Researcher: A lone tryptophan sits in the largely helical site on this target, the flagellar secretion chaperone FliS from a Phycisphaerae bacterium.

The target sequence is MSQYDKAKSEYLRTKILTASPEELQLMLYDGAIKFTEEARLAISEGRLEEAHAASVRAQNIVLELSSSLDHEAEPELCGKLASLYNFIYRRLIEGNVKRDAAALEDALKILTYQRETWEMLMAKLAAQKKADQAEVEDGNPAEEPAERPSLSLSV

The starting minibinder is RERVPKAAAALLYDENEDFADIIGDADDEVEVSEDELVSFLFSLYKAMRGNMDEEELREAVEENLVGDQ

A model of the two together, with the target as the first chain:
Amino acid sequence: MSQYDKAKSEYLRTKILTASPEELQLMLYDGAIKFTEEARLAISEGRLEEAHAASVRAQNIVLELSSSLDHEAEPELCGKLASLYNFIYRRLIEGNVKRDAAALEDALKILTYQRETWEMLMAKLAAQKKADQAEVEDGNPAEEPAERPSLSLSV
Amino acid sequence: RERVPKAAAALLYDENEDFADIIGDADDEVEVSEDELVSFLFSLYKAMRGNMDEEELREAVEENLVGDQ
Repeated sequence: MSQYDKAKSEYLRTKILTASPEELQLMLYDGAIKFTEEARLAISEGRLEEAHAASVRAQNIVLELSSSLDHEAEPELCGKLASLYNFIYRRLIEGNVKRDAAALEDALKILTYQRETWEMLMAKLAAQKKADQAEVEDGNPAEEPAERPSLSLSV
Repeated sequence: RERVPKAAAALLYDENEDFADIIGDADDEVEVSEDELVSFLFSLYKAMRGNMDEEELREAVEENLVGDQ
């Protein structure tokens, strides 16, 4: 067993232990995209066992995303998101079972746009946190960005 | 103002979702006001953080990404 494998695992675990909830969410999107891309590549090269393994990992992440939805907080949006994740899940299965690269590409497109949307959110939260830190130096308490995402609008 | 992919805007505005149409238009962008974008992102944040506390989320990420499970 190489020290490289142990160090990479420990680095990833340390990153996970210190990541904000928003960063953890982004890591789930990144993982789903990575495994969907791996499944697509493996199908194109005829490595079907690898394609299946990667697809199952992507499927599991999509299930985690769907199960995280708070339907009580945002019932209409969560209904749309649940339907969206169910669609992604079915396309991952269809792409793997039927060796259908177009189905995997559909899943990849939607996952990529979900990730981009989450990045926009993180950028707004980061801008708010920077503004809050400047206010703390002036002696005023600042709000925690992660628990109350208040976005300041520049005018 | 802000340009977002049509797929993301569909979650914001459309009450009838046809994901096949959304995929076909996925590369298109639409303009939304900054106020609309901020409101949507805030709602998305609430929707996605909900049923899994931070420790559960951290465990889920480890199980799915580290490959030790």

Modeller: That tryptophan is W118. I use such letter-and-number names for target residues, and position numbers for the binder. Every structure and outcome here is computed, not measured.

Researcher: Would I regret ordering A to L at position 8 with D to N at 27?

Modeller: Not really; predicted binding is about unchanged. The leucine in helix 1 reaches T117, while loop position 27 loses its hydrogen bond to Y113. The starting design remains the incumbent.

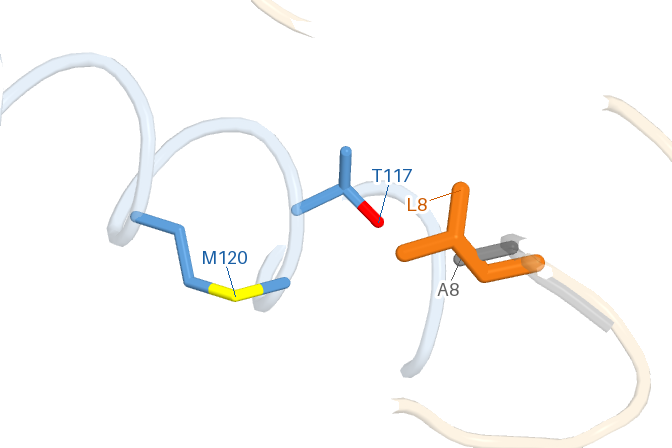
A to L at binder position 8 near T117 and M120, with the old side chain gray, the new one orange and target residues blue. Dashes in these pictures mark polar contacts in a single prediction; some don't hold up in repeat predictions, and the text doesn't count them.

Researcher: How does binding shift with E to G at position 15 and A to S at 26?

Modeller: It hardly shifts in the model, so neither stays. Both sit in loops: position 15 has no lasting contact either way, and serine meets Y113 as alanine does.

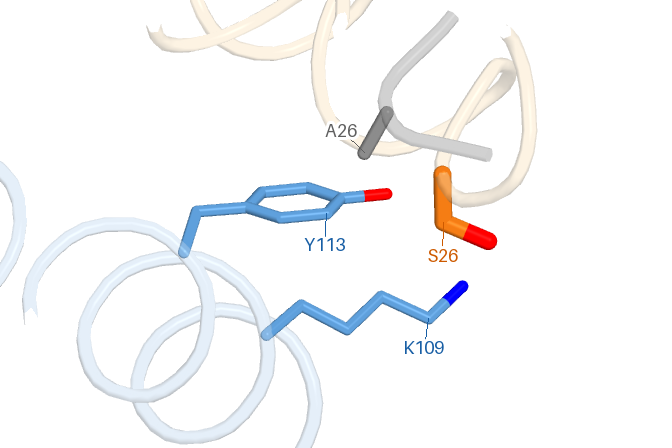
A to S at position 26, with target K109 and Y113.

Researcher: Should Y to M at position 45, A to N at 47 and L to I at 65 leave binding intact?

Modeller: Expect a change for the worse. In helix 3, methionine loses the tyrosine's hydrogen bond to E22 and its contact with W118, and asparagine gives up E74 and L77. In helix 4, isoleucine only grazes M27. The incumbent stands.

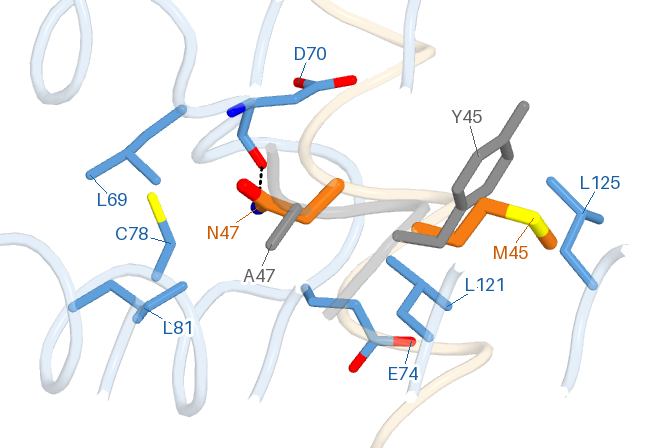
The substitutions at 45 and 47, with target L69, D70, E74, L81 and L121.

Researcher: Would V to E at position 4, L to Y at 41, M to L at 48 and E to T at 54 tighten or loosen the grip?

Modeller: Neither, by prediction, so none is kept. Tyrosine adds K124, while leucine at 48 keeps W118 but trades Q25, L65, L69 and Y85 for L81. Gains and losses may cancel.

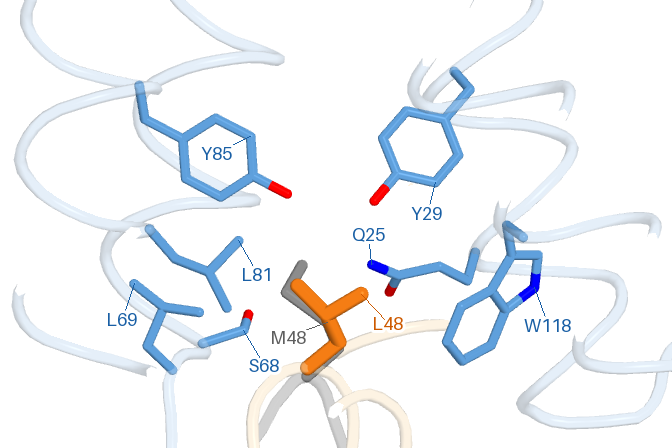
M to L at position 48, with target L81, Y85 and W118.

Researcher: Gain, loss or wash for A to L at position 26, L to Q at 41, L to V at 44 and L to E at 65?

Modeller: A predicted loss, so they go. Glutamate forms a salt bridge with R57, but the shorter valine in helix 3 loses L81 and only brushes T117 and W118, perhaps leaving a hydrophobic gap.

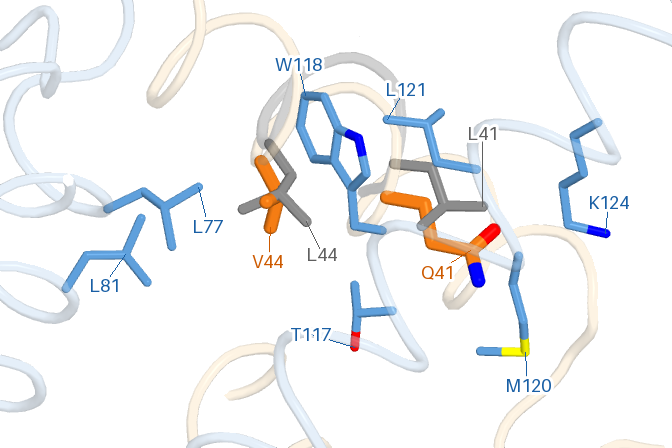
The substitutions at 41 and 44, with target L81, T117, W118 and M120.

Researcher: Would swapping in Y to P at position 45, A to S at 47 and V to K at 61 improve our hit?

Modeller: No, it is a large predicted setback, with no reliable placement of the binder. Proline may disrupt helix 3, and lysine puts a charge where valine meets I16, L24, M27 and L28. We keep the incumbent.

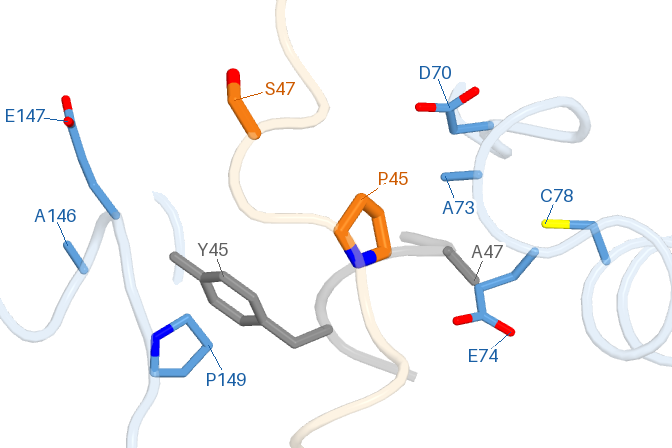
The substitutions at 45 and 47 laid onto the earlier design's pose, with target D70, A73 and E74.

Researcher: Would I regret P to H at position 5, M to Q at 48, M to Y at 52 and E to L at 62?

Modeller: No, predicted binding improves, and this becomes the incumbent. Histidine adds a hydrogen bond to E116. Glutamine stays against W118 and hydrogen-bonds to S68, Y85 and the L65 backbone, plausibly satisfying polar groups that methionine cannot. Tyrosine trades S68 for P21, and leucine exchanges a salt bridge with R13 for packing against R13 and I16. The credit can't be divided.

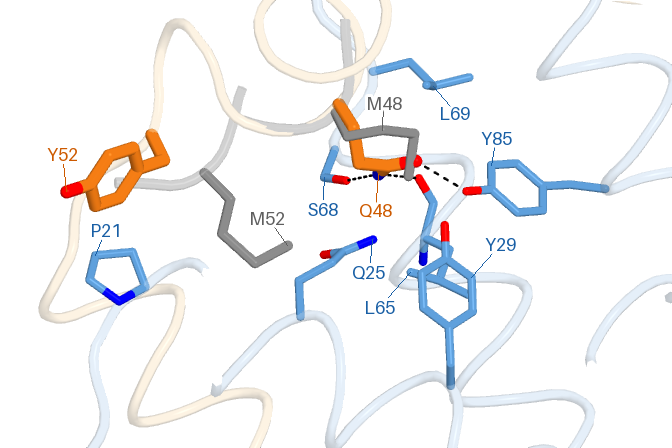
The substitutions at 48 and 52, with target P21, L65, S68 and Y85.

Researcher: Which way does binding move with L to R at position 12, D to E at 14, A to V at 60 and L to F at 65?

Modeller: Downward, in the prediction; the incumbent holds. Loop position 14 loses its backbone hydrogen bond to K80. Phenylalanine adds G31 but loses the backbone bond to R57, so its bulk may displace helix 4.

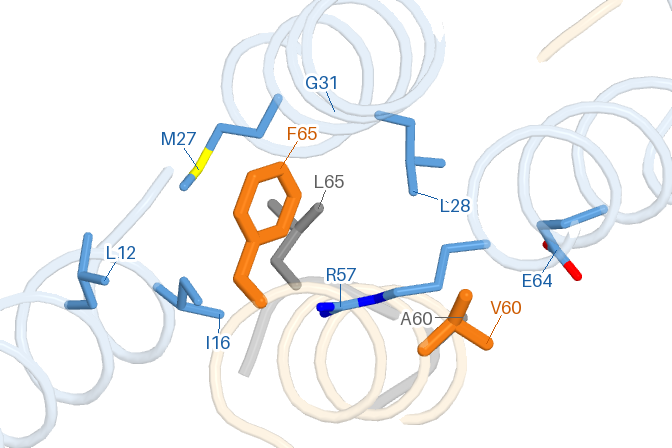
The substitutions at 60 and 65, with target M27, G31, R57 and E64.

Researcher: Does binding survive unchanged with F to S at position 19, F to L at 40, F to L at 42 and N to Y at 64?

Modeller: It is predicted to weaken, so none is adopted. Serine in helix 2 loses S83 and L84, and neither leucine holds a target contact. Tyrosine adds N60 and E64, apparently too little to offset the missing rings.

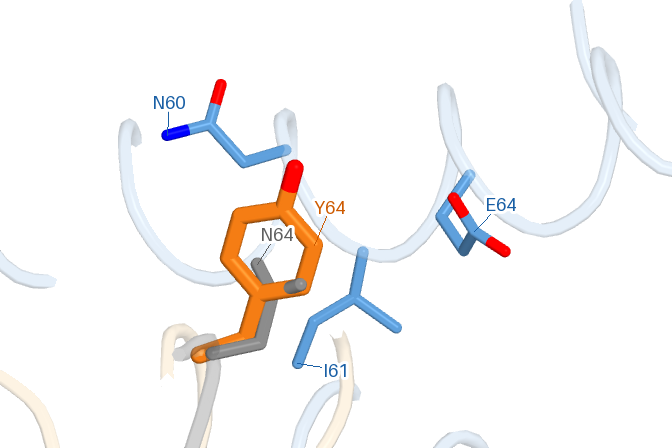
N to Y at position 64, with target N60, I61 and E64.

Researcher: Tighter or looser with F to S at position 42 and K to R at 46?

Modeller: Tighter, as modelled, giving a new incumbent. Both hydrogen-bond to the S152 backbone in the target's C-terminal tail. Arginine also forms a salt bridge with E74 and lies along L153 to V155, where lysine makes only glancing contacts elsewhere. The small serine may make room for the tail.

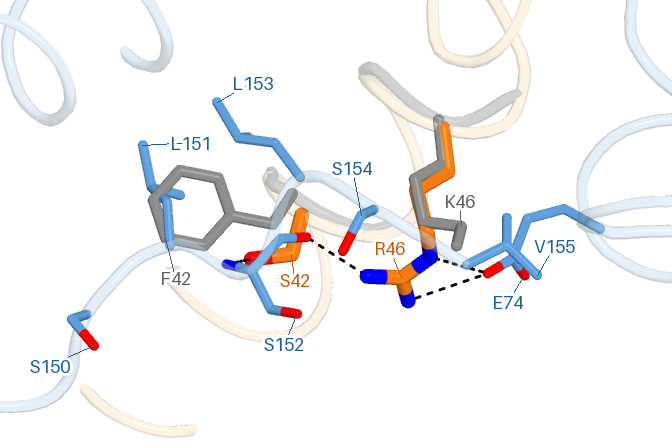
The substitutions at 42 and 46, with target E74 and S150 to V155.

Researcher: Quick check on A to L at position 7, A to M at 26, L to Q at 37 and R to Y at 58: gain, loss or wash?

Modeller: A computed loss; we drop them. The first three add contacts, but tyrosine in helix 4 loses arginine's hydrogen bonds to the backbone of I16, L17 and A19, which probably cap that target helix.

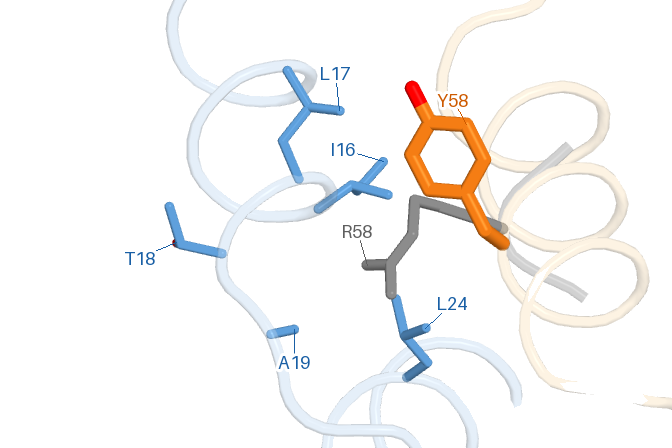
R to Y at position 58, with target I16, L17, A19 and L24.

Researcher: Would R to G at position 3, V to L at 38, R to E at 46 and R to Q at 49 improve on the incumbent?

Modeller: No, a predicted setback. Glutamate loses the salt bridge with E74, whose charge it now shares, and positions 38, 42 and 46 all lose contacts with the tail.

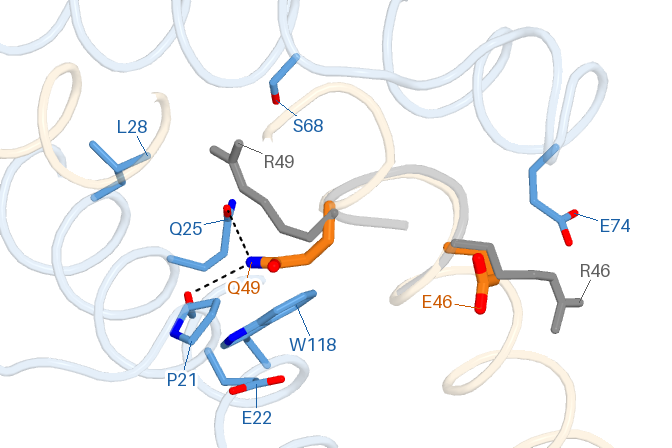
The substitutions at 46 and 49, with target P21, Q25, E74 and W118.

Researcher: Would I regret Y to L at position 45 with V to I at 61?

Modeller: Probably; predicted binding worsens, so the incumbent stays. Isoleucine keeps valine's partners, whereas leucine loses E22 and L153. That suggests the tyrosine's reach matters.

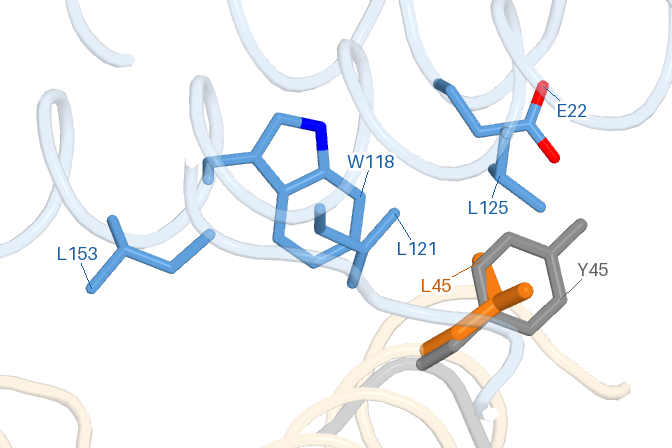
Y to L at position 45, with target E22, W118, L121 and L153.

Researcher: How does binding shift with Y to S at position 13, E to I at 17 and L to F at 44?

Modeller: Upward, by prediction, and this candidate takes over. Phenylalanine keeps L81 and W118 and adds Q114 and T117, seemingly filling that pocket better. The loop may contribute too: serine's backbone hydrogen-bonds to K80, and isoleucine rests against it.

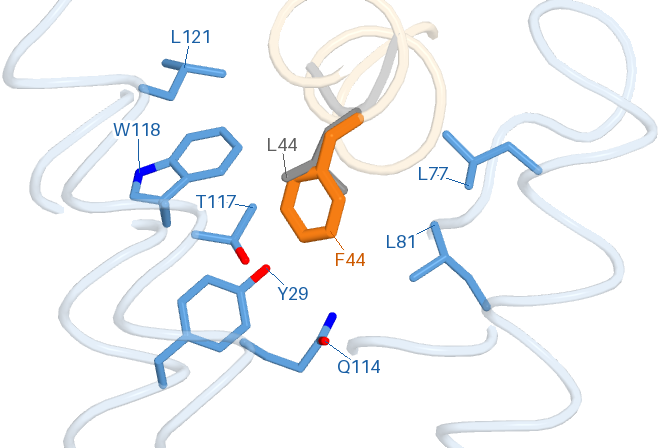
L to F at position 44, with target L81, Q114, T117 and W118.

Researcher: Should R to Q at position 3, H to R at 5 and L to F at 62 leave binding intact?

Modeller: Expect it to get much worse; none is retained. Phenylalanine keeps R13 and I16, but arginine loses all the histidine's contacts, including hydrogen bonds to T117 and the Y113 backbone. That looks the likelier cause.

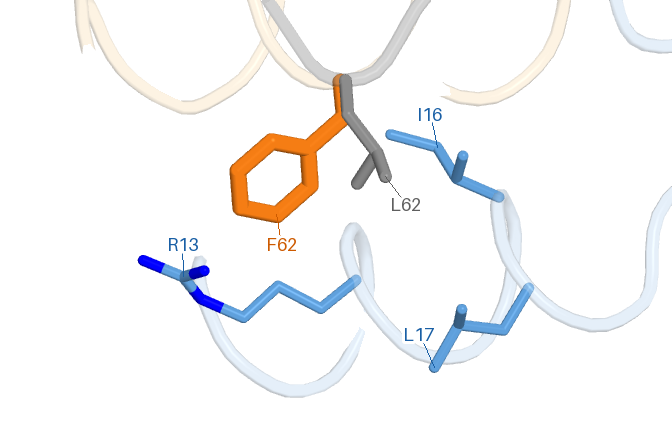
L to F at position 62, with target R13, I16 and L17.

Researcher: Would H to F at position 5, L to F at 11, I to A at 22 and N to D at 51 tighten or loosen the grip?

Modeller: Loosen it greatly, in the model, so they are discarded. The ring at 5 touches Y113 and E116 but cannot make histidine's hydrogen bonds, and alanine loses I110. Position 11 gains L84, yet nearby backbone bonds to K80 disappear.

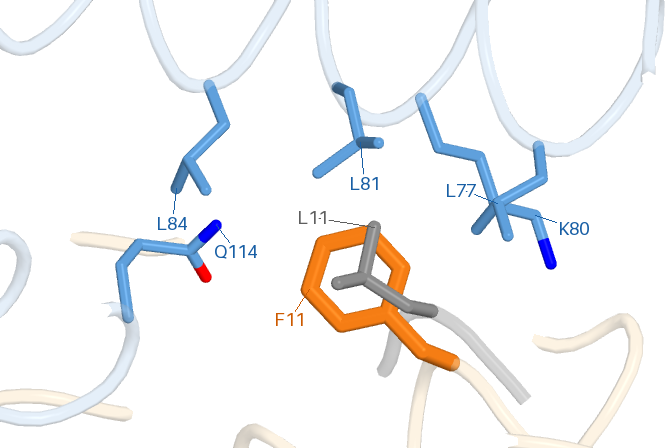
L to F at position 11, with target L77, K80, L81 and L84.

Researcher: Gain, loss or wash for R to L at position 3, A to I at 10, D to E at 14 and F to P at 19?

Modeller: A large predicted loss. Position 10 loses its backbone bond to K80, though 14 gains one. Proline gives up S83 and may distort helix 2. The incumbent stays.

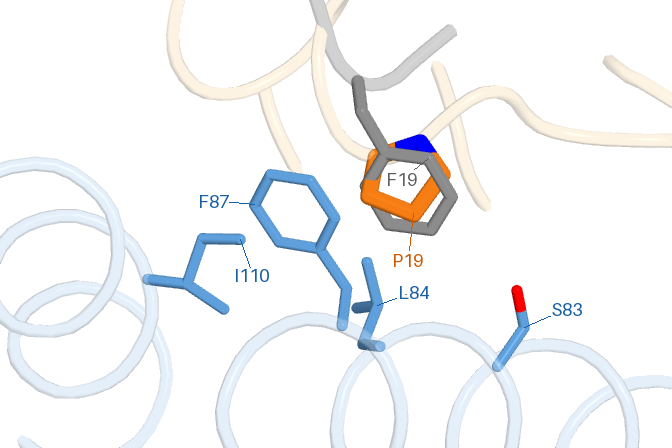
F to P at position 19, with target S83, L84 and F87.

Researcher: Which design comes out best, and what does this target want?

Modeller: The incumbent, carrying the sets of substitutions at 5, 48, 52 and 62, at 42 and 46, and at 13, 17 and 44. It has a confidently modelled interface and far better predicted binding than the start.

Its sequence is RERVHKAAAALLSDENIDFADIIGDADDEVEVSEDELVSFLSSFYRAQRGNYDEEELREAVLENLVGDQ

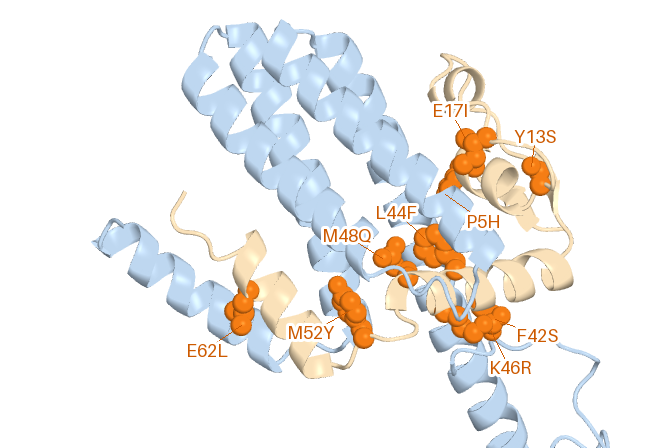
The final complex, target pale blue and binder pale orange, with side chains that differ from the start as orange spheres.

Modeller: The substitutions come in groups, so individual preferences are inferences. Around W118, the predictions favor aromatics at 44 and 45 and a hydrogen-bonding glutamine at 48. They favor serine at 42 and arginine at 46 for the tail and E74, histidine at 5 by Y113, and a loop whose backbone holds K80. They also favor keeping phenylalanine at 19, arginine at 58, valine at 61 and leucine at 65. They argue against prolines in the helices, smaller side chains at 19, 44 or 45, an acid facing E74 and a charge in the hydrophobic patch around position 61.